# Interface substitutions in a minibinder against a DUF1569 protein

The target was a DUF1569 domain-containing protein from Flavobacterium.

Target sequence: MTPSIFNQADNQKMIDRIQQLSSNSSALWGKMTVNQMFKHCAAAIDVALGNKDLKINFVLRFLGSMMRKIVLNAPNFKKNVATAKEFVFTGQYDFDASKQELIEKFQQFAIKGPHAIKDLQHPFWGNMTYDEWDVLMWKHLNHHLTQFGV

Starting binder sequence: DKLELLKLLRKRFDKSIFASENKKARDKAFKELEKMIKNGDSVSLYDLAVQFIVLVAYSGLPSKLTKEEKKVLKKALKKNGIDYDDFIGNGSQ

Co-folded model of the target and the binder:
């Protein structure tokens, strides 16, 4: 069975993993603190929920869209891959607040189902189906939870 | 700097597992990006660098930057006020 962010049980399994983290959890790779990771993941979810509108050059987005299927079909995201500037968080953030923000936003996928995805157009990957958004959001959160050992 | 990075991006794309896919459209896209950069149009160096790193990671070629690629990327980032080590470190995401 392929997991889905829209399935209540699968969604809760990811939340349970988030709940295993503490304020002193450390990354197995990269430079992010756990609080910065929470902010980063929440920002990525905000794009799906329609809360964040990113603009990149439309020709660059076309080139990005050519890579989409390979990236989404890979078993895991690659470590140490650059991300958009709007997803980089280098400040200090409250642990409980940033954790709760991530949990609440991720829960929206299960609460609303596929209609939680407000705009199928991804700013980097181009037009995506609901299934592709599902895979992307799952793999992205899984990547960062794995980054922190959970 | 942007133009040099764009050339490296195109070179990687043309040798990648994506090389035969949508070749005409990709060539037009690279020519349009080149025109935009030469005209001073809004093509973000940061976004270009991100796309280059993503392509390197998924190209089907060795994912490590060559010495030339690292030199070009580092120079372009520096000219735009972006520290290479911070850019790569923040890309640990």
């Amino acid at each position: 069975m392929t997991p889905s962010i829209f399935n209540q049980a699968d969604n809760q399994k990811m939340i349970d993993r988030i709940q295993q983290l503490s304020s002193n959890s450390s990354a197995l790779w990269g430079k992010m603190t756990v609080n910065q990771m929470f902010k980063h993941c929440a920002a990525a979810i905000d794009v799906a929920l329609g809360n964040k509108d990113l603009k990149i050059n439309f020709v660059l987005r076309f080139l990005g869209s050519m890579m989409r299927k390979i990236v989404l079909n890979a078993p895991n995201f690659k470590k140490n891959v650059a991300t958009a500037k709007e997803f980089v968080f280098t400040g200090q953030y409250d642990f409980d607040a940033s954790k709760q923000e991530l949990i609440e936003k991720f829960q929206q996928f299960a609460i609303k189902g596929p209609h939680a995805i407000k705009d199928l157009q991804h700013p980097f990957w181009g037009n995506m189906t609901y299934d592709e958004w599902d895979v992307l959001m799952w793999k992205h959160l899984n990547h960062h939870l794995t980054q922190f050992g959970v | 700097d942007k133009l040099e990075l764009l050339k490296l991006l195109r070179k990687r794309f043309d040798k990648s597992i994506f090389a035969s896919e949508n070749k005409k459209a990709r060539d037009k896209a690279f020519k349009e990006l080149e025109k935009m950069i030469k005209n001073g149009d809004s093509v973000s160096l940061y976004d270009l660098a991100v796309q280059f790193i993503v392509l390197v990671a998924y190209s089907g070629l060795p994912s490590k930057l060559t010495k030339e690629e690292k030199k070009v990327l580092k120079k372009a980032l520096k000219k735009n006020g972006i520290d290479y080590d911070d850019f790569i470190g923040n890309g640990s995401q």

All structures and binding effects described here were predicted by computation, and none was measured.

## The first helix, the tail and neighboring positions

With L9F+Q93I, the modelled interface improved, and this mutant became the working design. In the binder's first helix, Leu9 had made no lasting contact, whereas the larger Phe9 reached target Leu63. In the tail, Ile93 lay against target Thr83, as glutamine had. Either substitution may have helped by burying more nonpolar surface.

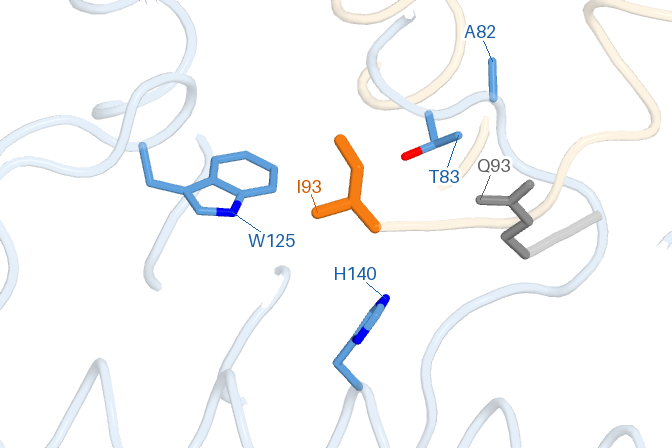
Q93I, with the old binder overlaid on the new pose, showing the old side chain in gray, the new in orange, and target Ala82, Thr83, Trp125 and His140 in blue. The close-ups each come from a single predicted structure, whose polar contacts are dashed; a bond that most other predictions lack is treated as absent in the text.

F13A+F30V ranked worse than the working design and was discarded. Binder Phe13 had covered target Leu63 and Met66, and binder Phe30 had also met Leu63. Neither smaller replacement kept a stable contact, probably leaving this hydrophobic helix face more exposed.

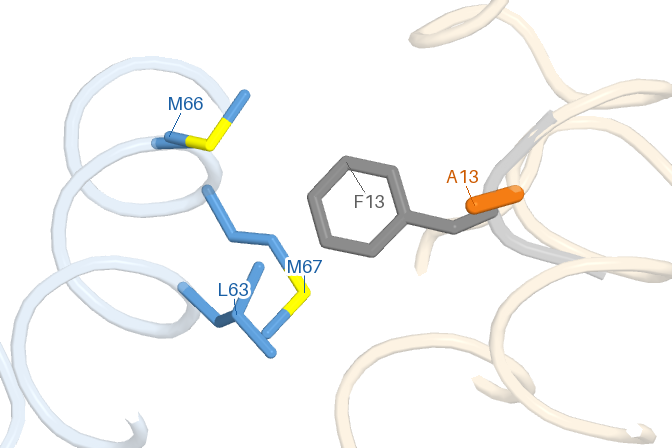
F13A beside target Leu63, Met66 and Met67.

Predicted binding was greatly reduced by I17L+F30L+L55I+A57D, which was not retained. The new leucines at 17 and 30 only grazed target Ile70 and Leu63, respectively, and binder Met36 lost target Phe58 and Val59. Binder Ile55 still met target Met67, while Asp57 lay against target Lys78 without forming a salt bridge.

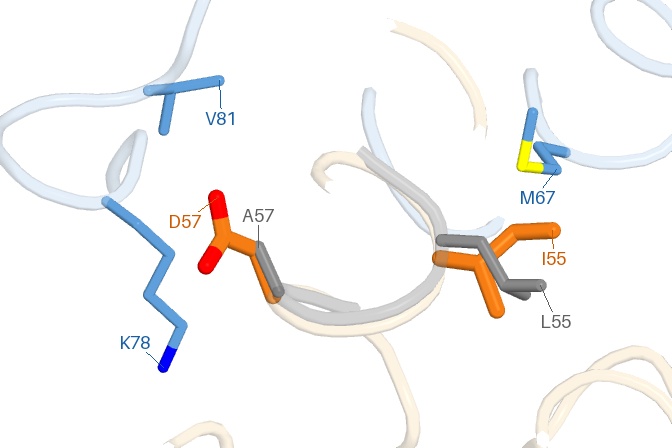
A57D and L55I with target Met67, Lys78 and Val81.

V43A+N90Q was predicted to be harmful and was set aside. Binder Val43 had brushed target Asn57 and Leu60, while alanine settled against Asn57. Binder position 90 exchanged a faint contact with target Val88 for a steadier one with Thr90. These contacts did not explain the decline.

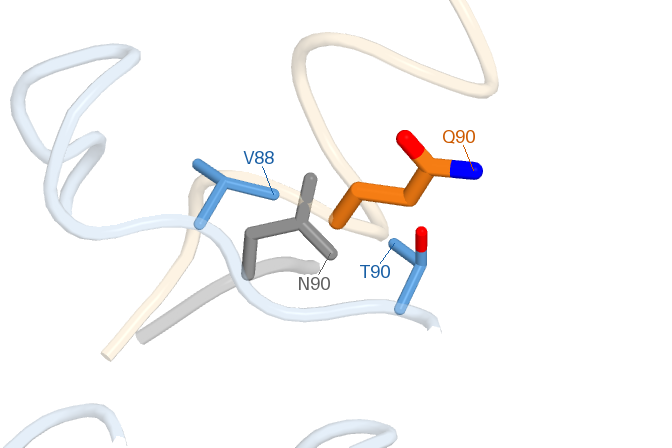
N90Q near target Val88 and Thr90.

## The loop after the first helix and accompanying sites

F18V+E32K left predicted binding essentially unchanged and was not adopted. Binder Val18 kept phenylalanine's contact with target Ile70 but no longer reached Met67. Binder Glu32 had skimmed target Val59, whereas lysine rested on both Phe58 and Val59, which binder Met36 released. Gains and losses may have cancelled.

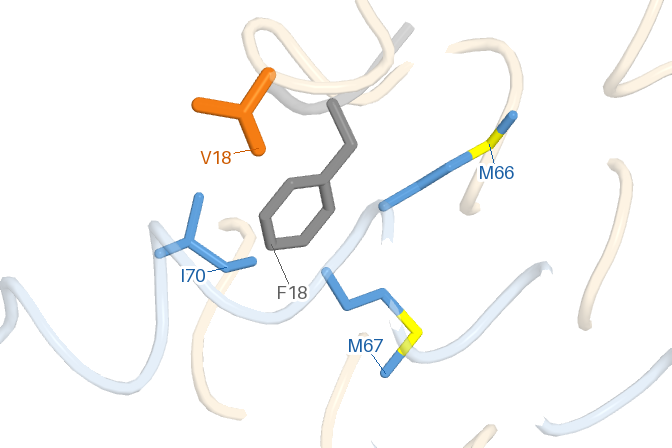
F18V facing target Met66, Met67 and Ile70.

I17A+L45V was predicted to be harmless, and the working design stayed as it was. Binder Ala17 gave up the contact with target Ile70, while position 45 engaged the target with neither side chain. A large residue at 17 therefore seemed dispensable.

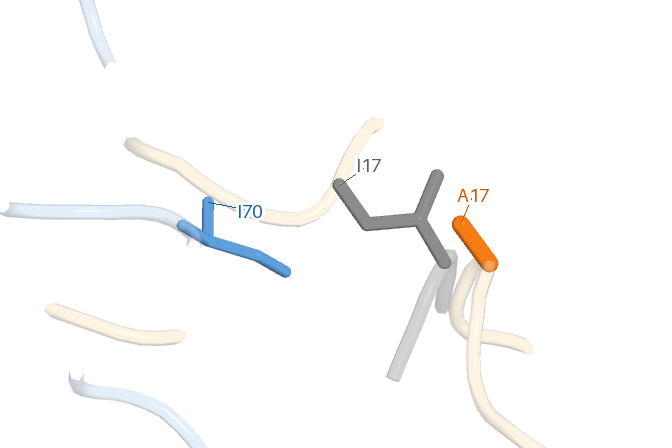
I17A opposite target Ile70.

The modelled interface deteriorated sharply with I17T+D47R+L48F+Y58F, so the mutant was dropped. Binder Arg47 stayed against target Ile56, adding a salt bridge to Glu86 and a hydrogen bond to the Lys55 backbone, and binder Phe48 retained target Leu60. However, binder Thr17 scarcely reached target Ile70, and Phe58 lacked tyrosine's hydrogen bond to the backbone of target Lys78. Binder Leu33 and Met36 also lost target Val59. The new polar contacts apparently could not compensate.

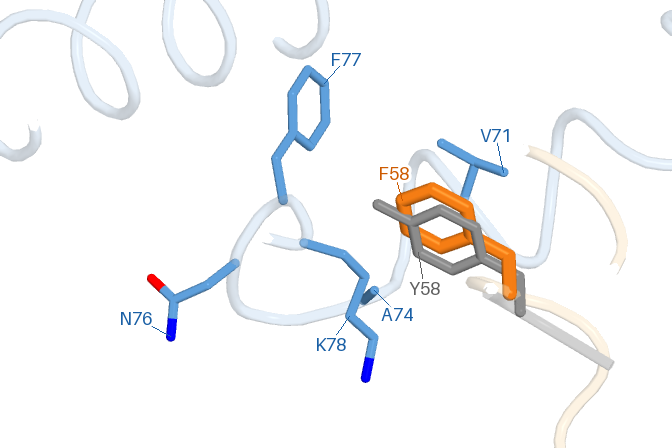
Y58F among target Val71, Ala74, Asn76, Phe77 and Lys78.

## Around the target helix from Phe58 to Met67

L33T+M36L ranked far worse and was rejected. In the binder's second helix, Leu33 had rested on target Val59 and Leu60, and Met36 on target Phe58 and Val59. Both replacements made only glancing contacts. Small, polar threonine and branched leucine probably lacked the reach to cover this nonpolar patch.

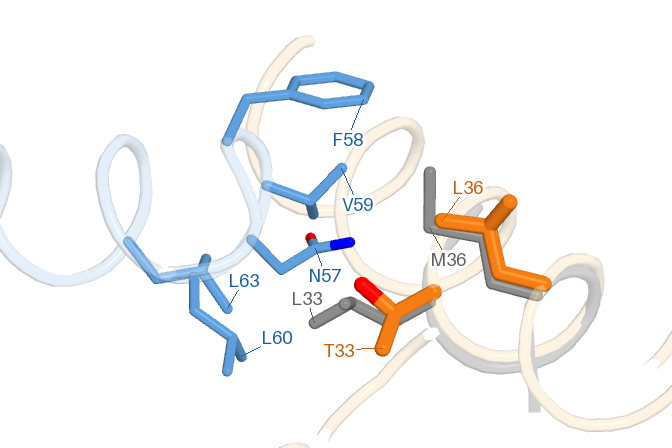
L33T and M36L with target Asn57, Phe58, Val59, Leu60 and Leu63.

For F13V+F87R, predicted binding was strongly reduced, and neither substitution was kept. Binder Val13 lost target Leu63 and Met66, as alanine had. At binder position 87, an aromatic contact with target Ala82 gave way to arginine lying against target Val88. Removing either ring could have been costly.

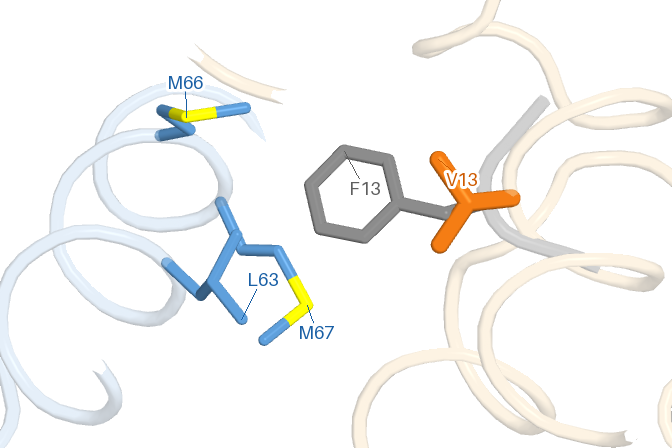
F13V beside target Leu63, Met66 and Met67.

L33Y+A57D+I88F+G89Q was predicted to be very harmful and went no further. Binder Tyr33 preserved the contacts with target Val59 and Leu60, and Asp57 that with target Lys78. Binder positions 88 and 89, previously little involved, now brushed target Asn80 and met target Val88, respectively. Elsewhere, binder Ala29 lost target Leu63, and binder Ile53 lost target Val81 and Ala82, suggesting that the added bulk disturbed the fit.

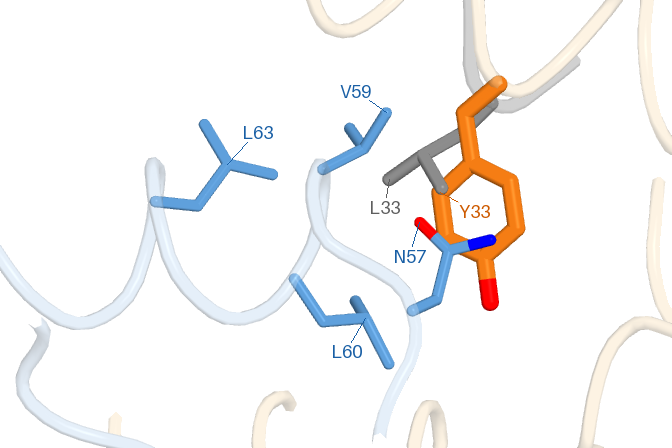
L33Y with target Asn57, Val59, Leu60 and Leu63.

## The third helix and the tail

L45V+Q51Y improved predicted binding, and both substitutions entered the working design. Binder Gln51 had touched target Phe124 and hydrogen-bonded to the Leu60 backbone. Tyrosine instead bonded to the backbone of target Phe124 and nestled among Ile56, Leu60, Gly64 and Phe124. A ring with a polar tip plausibly suited this largely nonpolar site. Binder Val45 again made no stable contact, although Q51Y was never tested without it.

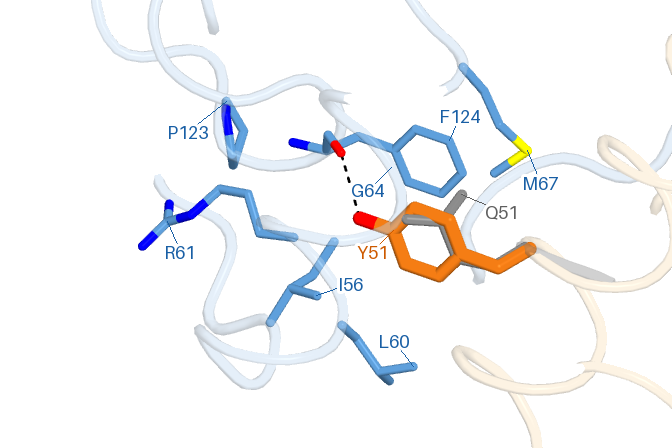
Q51Y among target Ile56, Leu60, Gly64, Met67 and Phe124.

I17L+Y46W+A57P+N90Y ranked better and was carried forward whole. Binder Trp46 kept tyrosine's contacts with target Ala84 and Lys85, adding Val88 and a hydrogen bond to the Thr83 backbone. Where binder Asn90 had met only target Thr90, tyrosine also spread across Lys31, Met32 and Val88. Binder Leu17 and Pro57 maintained the contacts with target Ile70 and Lys78, respectively. Broader aromatic coverage of the target's loops was a possible explanation, but no substitution was isolated.

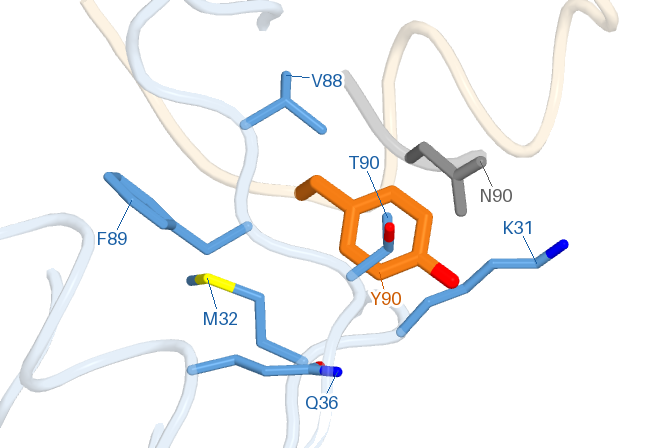
N90Y with target Lys31, Met32, Val88 and Thr90.

## The second helix and its surroundings

Under L33Y+I88L the modelled interface deteriorated, leaving the working design in place. Binder Tyr33 added target Asn57 to leucine's contacts with Val59 and Leu60, while binder Leu88 held target Asn80 more loosely than isoleucine had. Binder Phe13 also lost target Leu63, so the pair may have shifted the surrounding packing.

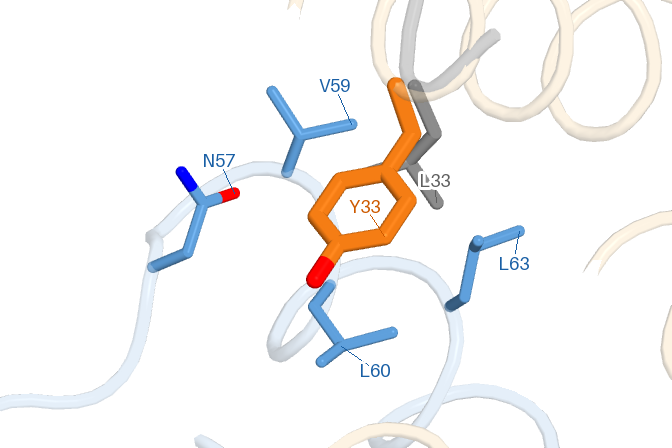
L33Y near target Asn57, Val59, Leu60 and Leu63.

F13Y+L33M reduced predicted binding and was discarded. Binder Tyr13 remained on target Leu63 and Met67 and hydrogen-bonded to the Leu63 backbone, but lost Met66. Binder Met33 met target Val59 and Leu60, as leucine had. Burying a hydroxyl or ordering a flexible methionine might have carried a cost.

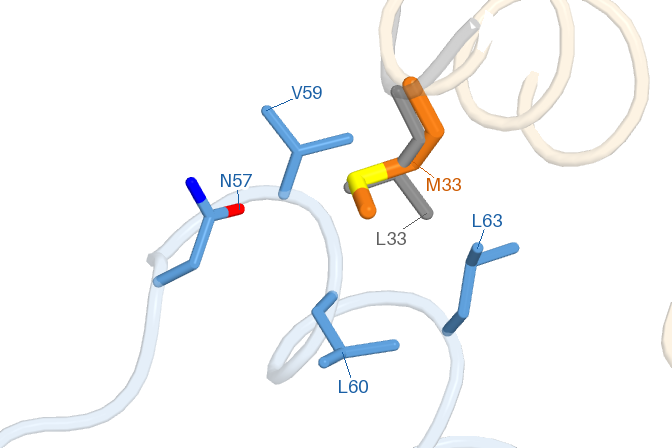
L33M alongside target Asn57, Val59, Leu60 and Leu63.

A25R+I88V ranked about level with the working design and was not taken up. Binder Arg25 leaned on target Phe62, as alanine had, perhaps through the nonpolar part of its side chain. Binder Val88 only skimmed target Asn80 and Val81, replacing isoleucine's firmer contact with Asn80.

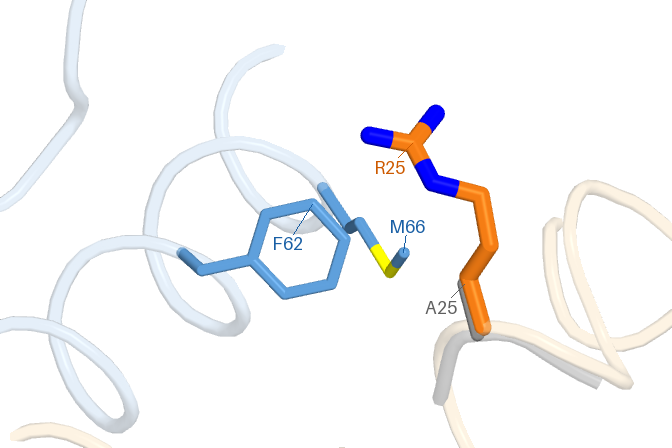
A25R beside target Phe62 and Met66.

## Around target Phe124 and Trp125

Y51M+I93Q was predicted to be harmful and was not retained. Binder Met51 touched target Leu60, Leu63 and Phe124, but lacked tyrosine's contacts with Gly64, Met67 and Trp125 and its hydrogen bond to the Phe124 backbone. Binder Ile93 had lain against target Ala84, Phe87, Phe124 and Trp125, with a main-chain hydrogen bond to Ala82, whereas glutamine kept only Trp125. Poorer filling of either hydrophobic site could have accounted for the result.

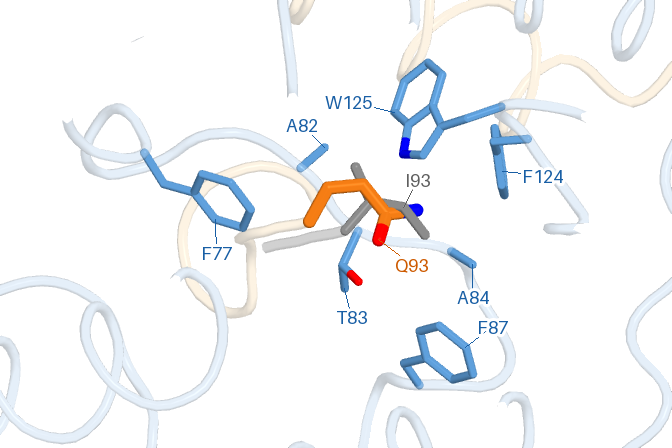
I93Q among target Ala82, Ala84, Phe87, Phe124 and Trp125.

## The interface as a whole

The best design carried L9F+I17L+L45V+Y46W+Q51Y+A57P+N90Y+Q93I. It ranked far better than the starting binder, and its interface was predicted with confidence.

Final sequence: DKLELLKLFRKRFDKSLFASENKKARDKAFKELEKMIKNGDSVSVWDLAVYFIVLVPYSGLPSKLTKEEKKVLKKALKKNGIDYDDFIGYGSI

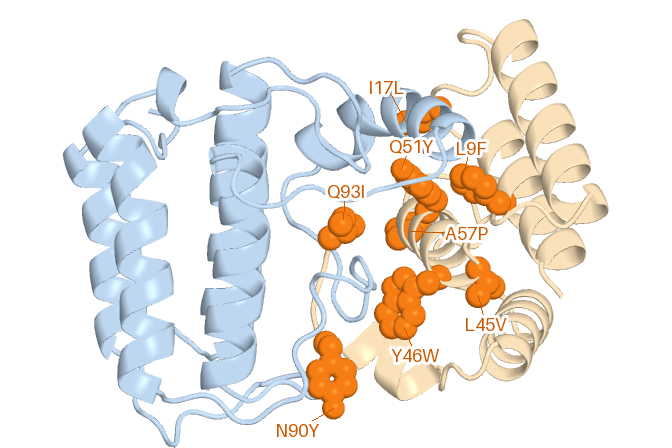
The final complex, with the target in pale blue, the binder in pale orange, and side chains that differ from the start as orange spheres.

The predictions favored hydrophobic cover along the target's helical surface from Phe58 to Ile70, supplied by binder Phe9, Phe13, Phe30, Leu33 and Met36. They also favored an aromatic residue capable of hydrogen bonding at binder position 51, linking that surface to target Phe124 and Trp125. Against the target's loops, the preferred design had large aromatics at binder positions 46 and 90 and a nonpolar residue at 93, in a tail secured by backbone hydrogen bonds. Binder positions 17, 18, 25, 32 and 45 appeared more tolerant.

Because substitutions always came in groups, preferences at individual positions remained inferences. Still, every mutant that replaced binder Phe13 or Leu33 ranked worse, even with similar residues, and both mutants carrying Asp57 ranked far worse. The predictions thus favored keeping Phe13 and Leu33, avoiding aspartate at 57, and not trading close nonpolar packing for an extra hydrogen bond or salt bridge.